Engineer: The target is a phosphate acyltransferase from Bacillales, possibly just one domain of it.

Target sequence: MSDLFTTIKGQVTGKNVRIVLPEGTDERTVGAAARLKKENIVTPILLGNKGEVEAVAKEIGVSVEGIAIHEPATDPLFDELVAAFVERRKG

Starting nanobody, numbered sequentially along the chain: QVQLQESGGGLVQAGDSLRLSCAASGRISSNYMMGWFRQAPGKEREFVAASFTGTRLADSVKGRFTISRNNAKNTVYLQMNSLKPEDTAVYYCVAEFVLIVGDGTIEGPYDYWGQGTQVTVSS

The two are predicted to dock like this:
Amino acid sequence: MSDLFTTIKGQVTGKNVRIVLPEGTDERTVGAAARLKKENIVTPILLGNKGEVEAVAKEIGVSVEGIAIHEPATDPLFDELVAAFVERRKG
Amino acid sequence: QVQLQESGGGLVQAGDSLRLSCAASGRISSNYMMGWFRQAPGKEREFVAASFTGTRLADSVKGRFTISRNNAKNTVYLQMNSLKPEDTAVYYCVAEFVLIVGDGTIEGPYDYWGQGTQVTVSS
Repeated sequence: MSDLFTTIKGQVTGKNVRIVLPEGTDERTVGAAARLKKENIVTPILLGNKGEVEAVAKEIGVSVEGIAIHEPATDPLFDELVAAFVERRKG
Repeated sequence: QVQLQESGGGLVQAGDSLRLSCAASGRISSNYMMGWFRQAPGKEREFVAASFTGTRLADSVKGRFTISRNNAKNTVYLQMNSLKPEDTAVYYCVAEFVLIVGDGTIEGPYDYWGQGTQVTVSS
């Protein structure tokens, strides 16, 4: 968890950046998202079932208010991410 | 910093199978998009497969190749079945820490490549 924050701070300061957190029902992932939102470092997007994510947040005593939560199986974001991944590596 | 090392390449006959492995020296979490690209002699590098929250395969390999990953072992795999001579190439493992910048434009701060492993498919 601390390694994630260190990586993010060193590389994205001053940018409008969103980070996708695929394990949105993992307690560490939810805690990281809440901290990222609170510290306004980057904008987290959690992937997971909304009810389960919110239940985890309640369990560990953090808020996910204002954090986007997307279902992994139906989210067109993956297609966009793959397209960008391919485009950056053409040649 | 992540270093990637491919293995499992070699010389096989058309119709054979191979499994490529890509071991990472650094920590690979679910926040990394992992993928495979290949380059045949005299050709441009082309996309083969990607794994993140789901998987995606290039049309030319759908139904024959499968990508998988084991984050606990810091390893990604490419299972290649029903190999054809046109699959002959150097196969590169690629990793990117996934970030989205601005209006959905994606800038990964790290773009890591392996050294490549040769796959040669003879008829």

Analyst: The structures are computed rather than measured, and every effect on binding is a judgment drawn from how a predictive model rates the interface.

Engineer: What happens with T53G and V98Y in the nanobody? Thr53 in CDR2 rests against the target's Pro22 and Leu47, and Val98 in CDR3 against its Leu81.

Analyst: The pair is predicted to be neutral, so the starting design remains the baseline. Gly53 hydrogen-bonds through its backbone to target Pro22 and Glu23, while Tyr98 reaches Leu81, Ala84, Phe85 and Arg88. Binder Asn31 loses its hydrogen bond to target Val20, so gains and losses may cancel.

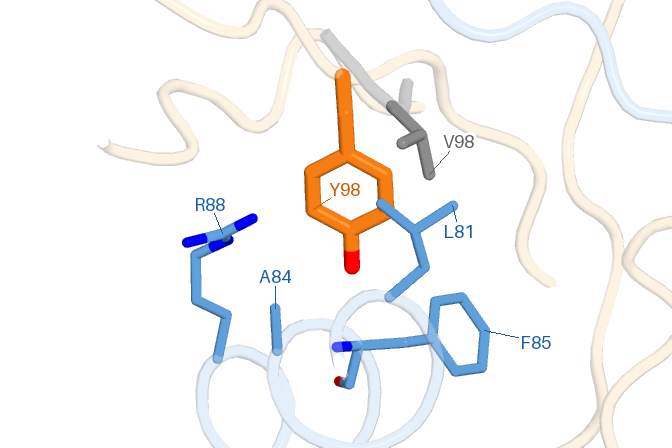
V98Y beside target Leu81, Ala84, Phe85 and Arg88, with the old side chain gray, the new one orange and target residues blue. Dashes in these pictures mark polar contacts in a single prediction; the text goes by what most predictions agree on, which may be fewer bonds.

Engineer: And V98Y alone, replacing that valine next to target Leu81?

Analyst: It is predicted to be strongly deleterious, and the model cannot place the binder reliably. Perhaps the large ring fits only when Gly53 lets the binder settle differently.

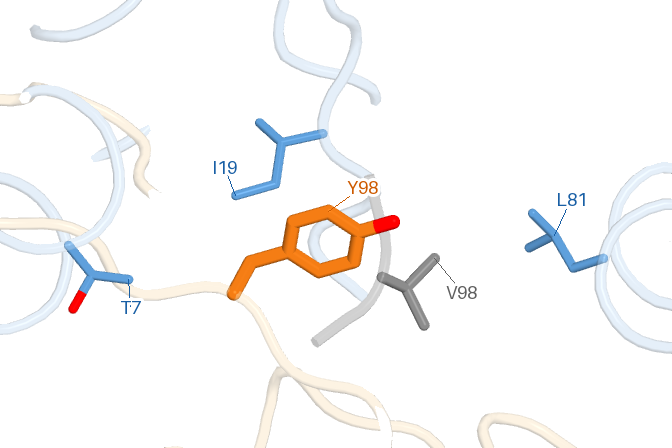
V98Y overlaid on the baseline pose, near target Thr7, Ile19 and Leu81.

Engineer: What about I100P with G104T in CDR3? Ile100 pairs its backbone with target Arg18 and contacts Leu77 and Leu81, while Gly104 only grazes Arg18.

Analyst: This mutant is predicted to destabilize the complex, and its pose is uncertain. Proline has no backbone NH to donate, which could disrupt pairing with the target's strand, though Thr104 may share the blame.

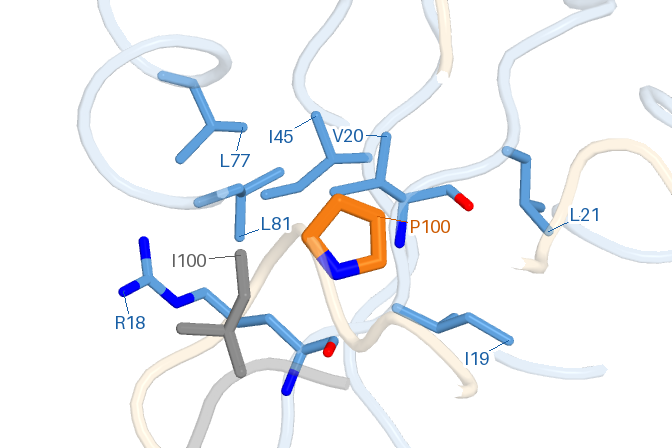
I100P overlaid on the baseline pose, near target Arg18, Val20, Leu77 and Leu81.

Engineer: Take M33I and V101H. Met33 in CDR1 lies against target Leu81, Val82 and Phe85, and Val101 in CDR3 brushes Asn16 and Val17.

Analyst: Together they are predicted to be deleterious. No dependable binding mode emerges, so contacts cannot explain the result or single out either mutation.

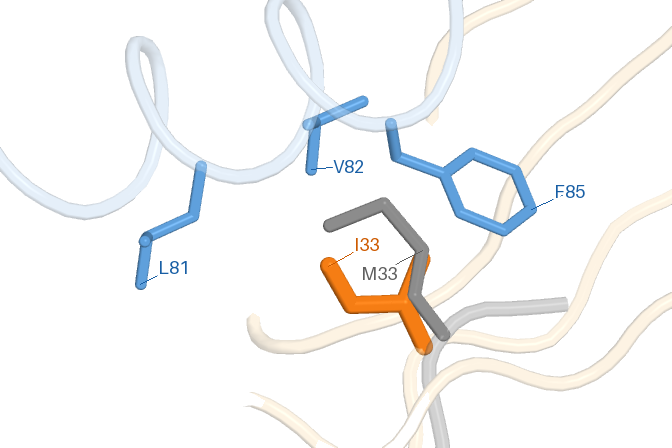
M33I with target Leu81, Val82 and Phe85.

Engineer: How does F97W fare? Phe97 in CDR3 touches the target's Leu4 and Ile19.

Analyst: The predicted effect is neutral. Trp97 keeps target Leu4 but trades Ile19 for Thr7, and the binder shifts. The larger ring seems to be accommodated by rearrangement, with no net gain.

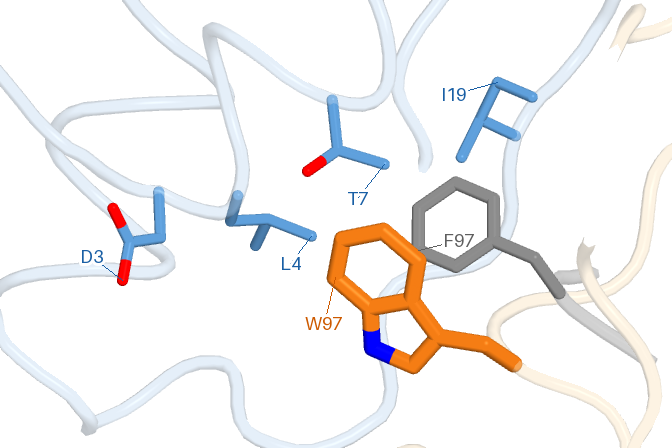
F97W with target Asp3, Leu4, Thr7 and Ile19.

Engineer: And V101W plus G102S? Val101 skims target Asn16 and Val17, and Gly102 makes a backbone hydrogen bond with Asn16.

Analyst: They are predicted to destabilize the complex, leaving no trustworthy pose. Both mutants with a ring at 101 fare poorly, which hints at limited room, but each carries a second mutation.

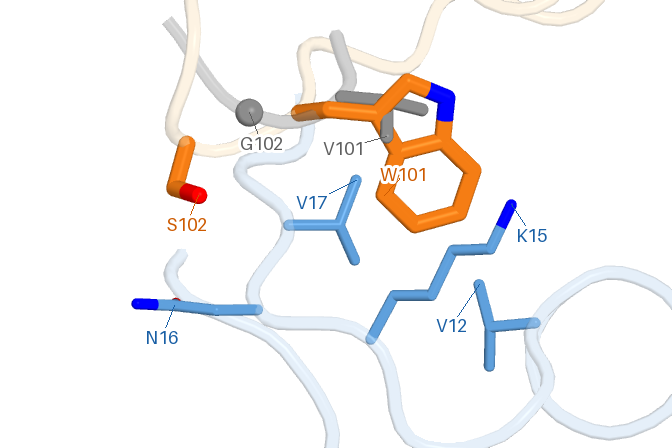
V101W and G102S with target Val12, Lys15, Asn16 and Val17.

Engineer: Suppose T53G goes with Y110D. Thr53 contacts target Pro22 and Leu47, while Tyr110 in CDR3 has no consistent partner.

Analyst: That combination is predicted to be beneficial and becomes the baseline. Gly53 only brushes target Pro22, and Asp110 only brushes Thr7. Binder Phe52 now reaches target Leu47 in place of Phe78, possibly using room the threonine leaves. Neither mutation can be credited alone.

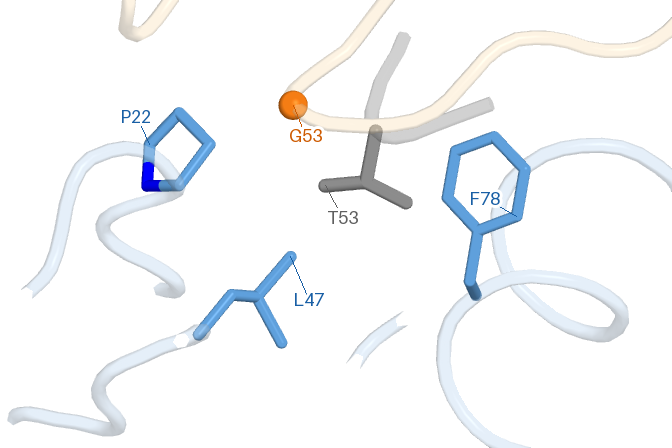
T53G with target Pro22, Leu47 and Phe78.

Engineer: What do E96T and G102L do in CDR3? Glu96 rests on target Phe85 and forms salt bridges with Arg88 and Arg89. Gly102 has its backbone bond to Asn16.

Analyst: They are predicted to be neutral and are not kept. Thr96 replaces the salt bridges with a hydrogen bond to target Arg89, while Leu102 keeps the backbone bond and adds contact with Asn16. That addition might offset the lost charge pairing.

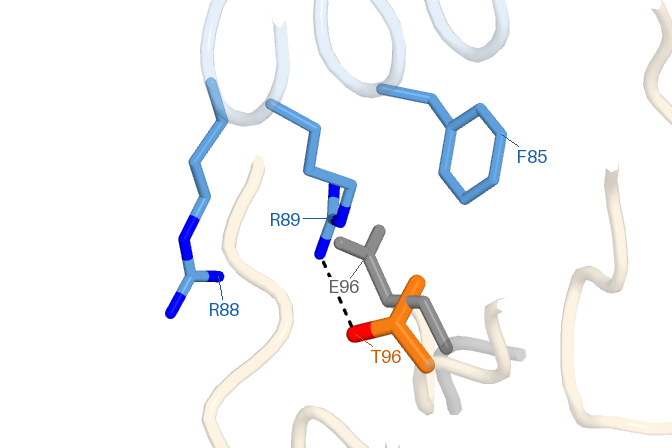
E96T with target Phe85, Arg88 and Arg89.

Engineer: Consider M33F with D111E. Met33 meets target Leu81, Val82 and Phe85, and Asp111 in CDR3 forms a salt bridge with Arg89.

Analyst: Predicted binding is essentially unchanged. Phe33 covers the same target residues and Glu111 retains the bridge, so both appear to preserve the chemistry already there.

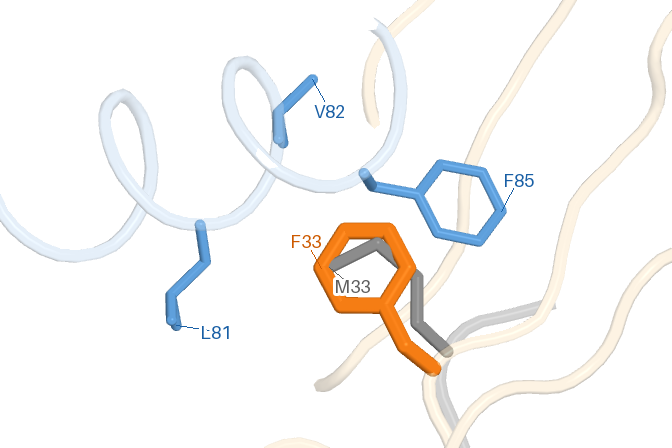
M33F with target Leu81, Val82 and Phe85.

Engineer: What about F52M in CDR2? Phe52 sits among the target's Val20, Pro22, Leu47 and Leu81.

Analyst: Methionine is predicted to be neutral. It holds target Val20 and Pro22 while releasing the two leucines, suggesting that this greasy patch does not require an aromatic ring.

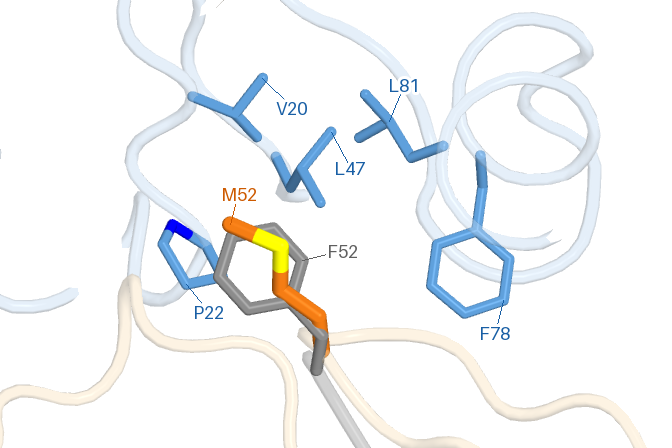
F52M with target Val20, Pro22, Leu47, Phe78 and Leu81.

Engineer: And F52L at that same patch, together with G108E? Gly108 in CDR3 makes only glancing contact with target Arg88.

Analyst: This mutant is also predicted to be neutral, so the baseline stands. Leu52 touches target Val20, Pro22 and Phe78, apparently another adequate hydrophobic filler. Glu108 lies against Arg88 without forming a salt bridge.

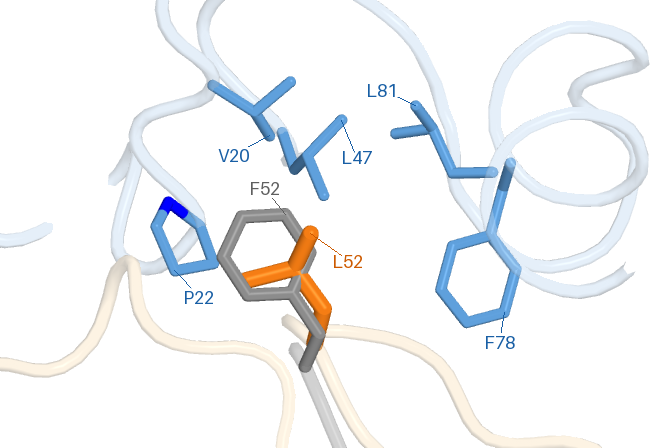
F52L with target Val20, Pro22, Leu47, Phe78 and Leu81.

Engineer: How about L99I? Leu99 in CDR3 currently leans on the target's Ile19.

Analyst: L99I is predicted to stabilize the complex and joins the baseline. Ile99 contacts both Val17 and Ile19 of the target's strand, although binder Ile100 loses Val20 and Leu81. Beta-branched residues favor an extended backbone, which may suit a loop running alongside a strand.

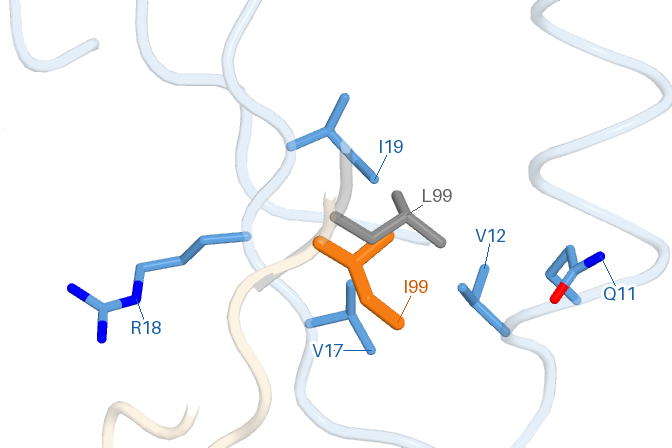
L99I with target Gln11, Val12, Val17, Arg18 and Ile19.

Engineer: What happens with G53Y and E96K? Gly53 is in light contact with target Pro22 and Glu23, and Glu96 bridges to Arg88 and Arg89.

Analyst: The pair is predicted to be deleterious. Tyr53 spreads over target Val20, Pro22, Leu47 and Phe78 and hydrogen-bonds to Asp75, but Lys96 puts a positive charge beside both arginines. Repulsion plausibly outweighs the added packing, though the two effects are not separated.

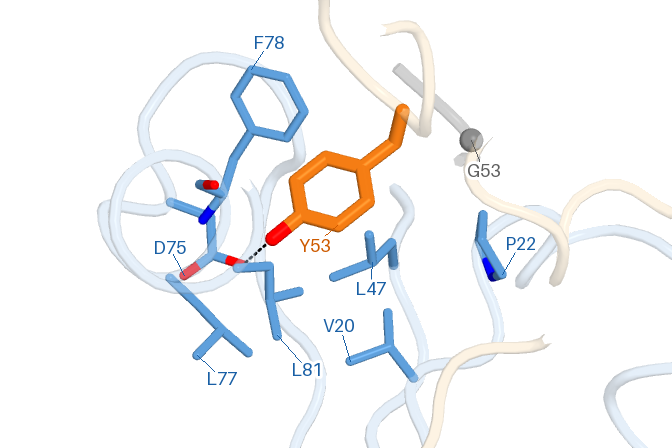
G53Y with target Val20, Pro22, Leu47, Asp75 and Phe78.

Engineer: Take G102P and P109I in CDR3. Gly102 bonds to the backbone of target Asn16, and Pro109 now just grazes Gln11.

Analyst: These are predicted to be beneficial, and both enter the baseline. Pro102 gives up the hydrogen bond but rests against target Asn16, and Ile109 makes fuller contact with Gln11. A stiffer loop or better packing could be responsible, and either mutation might supply the gain.

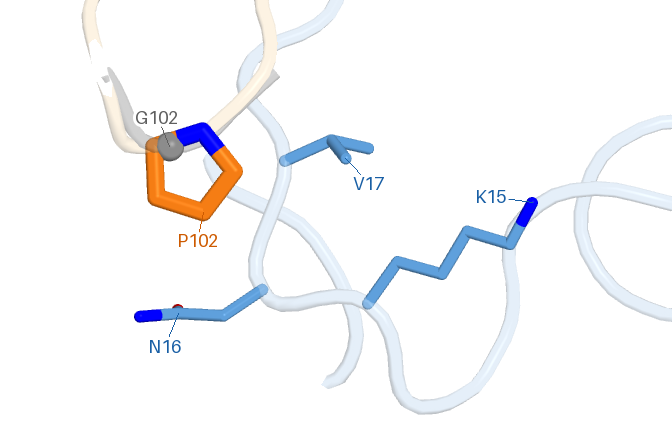
G102P with target Lys15, Asn16 and Val17.

Engineer: What does E96V do by itself? Glu96 still has target Phe85 and its bridges to Arg88 and Arg89.

Analyst: It is predicted to destabilize the complex. Val96 still touches target Phe85 and Arg89 but offers the arginines neither a charge nor a side-chain hydrogen bond. As a lone mutation, it gives the clearest sign that packing cannot replace the polar interaction here.

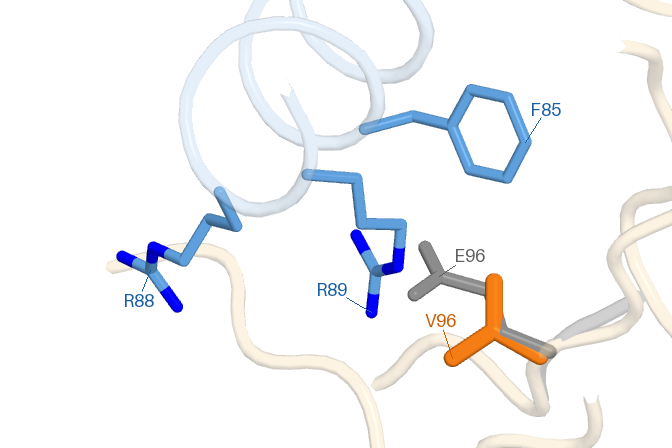
E96V with target Phe85, Arg88 and Arg89.

Engineer: And M34F with E96T? Met34 in CDR1 hardly reaches target Phe85, while Glu96 pairs with the two arginines.

Analyst: The prediction is deleterious. Phe34 stays marginal, Thr96 has a hydrogen bond to target Arg89 in place of the bridges, and binder Met33 and Ala50 lose Leu81 and Val82, respectively. Since E96T appears earlier in a neutral mutant, its cost may depend on context, or Phe34 may disturb the nanobody's core.

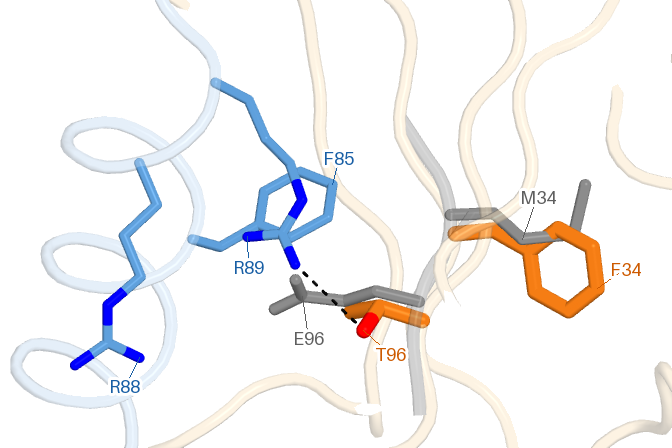
E96T and M34F with target Phe85, Arg88 and Arg89.

Engineer: What about M33R plus F52W? Met33 contacts target Leu81 and Phe85, and Phe52 contacts Val20, Pro22, Leu47 and Leu81.

Analyst: A large destabilization is predicted. Arg33 brings a positive charge to a hydrophobic surface near target Arg88. Trp52 reaches target Val82 and Phe85, while binder Ala50 loses both. Repulsion and crowding could each contribute.

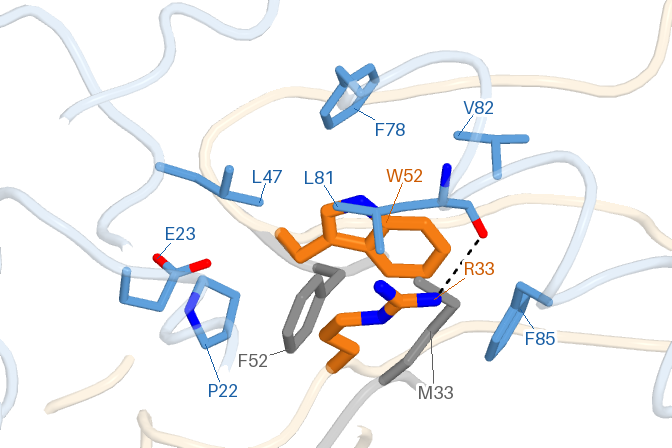
F52W and M33R with target Pro22, Leu47, Phe78, Leu81, Val82 and Phe85.

Engineer: Suppose F52W goes with E96S, changing the phenylalanine on that hydrophobic patch and the glutamate facing the target's arginines.

Analyst: This too is predicted to be strongly deleterious. Ser96 hydrogen-bonds to target Arg89 but has no salt bridges. Trp52 touches target Val20, Pro22, Phe78 and Leu81, and binder Ala50 again loses Val82 and Phe85. That recurrence suggests tryptophan is too bulky, although it never appears alone.

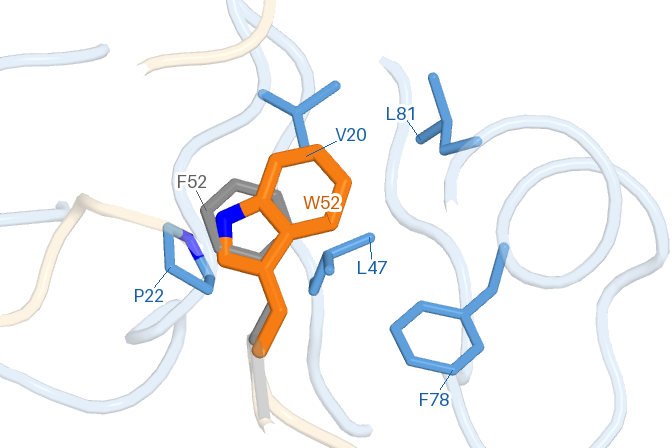
F52W with target Val20, Pro22, Leu47, Phe78 and Leu81.

Engineer: How do I106N and I109L fare in CDR3? Ile106 lies across target Glu80, Leu81 and Ala84, with a backbone hydrogen bond to Arg88. Ile109 touches Gln11.

Analyst: They are predicted to be deleterious. Asn106 keeps target Leu81 and the backbone bond but loses Glu80 and Ala84, while Leu109 still meets Gln11. Reduced hydrophobic cover on the helix is the likelier cause, though it is not isolated.

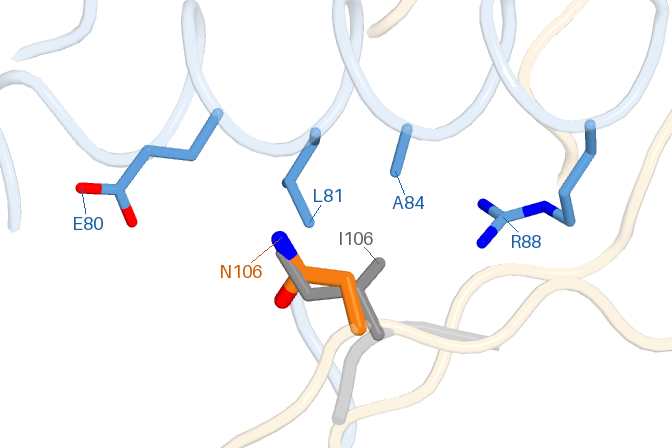
I106N with target Glu80, Leu81, Ala84 and Arg88.

Engineer: Which design comes out best overall?

Analyst: The baseline carrying T53G, L99I, G102P, P109I and Y110D. It is predicted to be far better than the start, with a confidently modelled interface.

Its sequence: QVQLQESGGGLVQAGDSLRLSCAASGRISSNYMMGWFRQAPGKEREFVAASFGGTRLADSVKGRFTISRNNAKNTVYLQMNSLKPEDTAVYYCVAEFVIIVPDGTIEGIDDYWGQGTQVTVSS

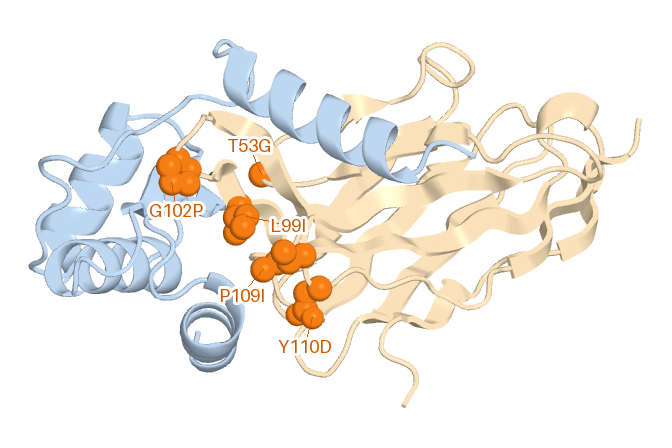
The final complex, with the target pale blue, the binder pale orange and side chains that differ from the start as orange spheres.

Engineer: What does this target want from a binder?

Analyst: The predictions favor hydrophobic cover on the target helix bearing Leu81, Ala84, Val82 and Phe85, supplied by binder Met33, Phe37, Phe47, Ala50 and Ile106. They also favor acids at binder 96 and 111 facing target Arg88 and Arg89. Along the target's strand, the preferred design has isoleucine at 99 and backbone pairing between Ile100 and target Arg18. Binder 52 accepts phenylalanine, methionine or leucine against target Val20 and Pro22. Gly53 with Asp110, and Pro102 with Ile109, are supported as pairs.

The predictions disfavor valine at binder 96 and tyrosine at 98 on its own. With less certainty, because the mutations come paired, they argue against positive charge at 33 or 96, tryptophan at 52, proline at 100, rings at 101 and asparagine at 106.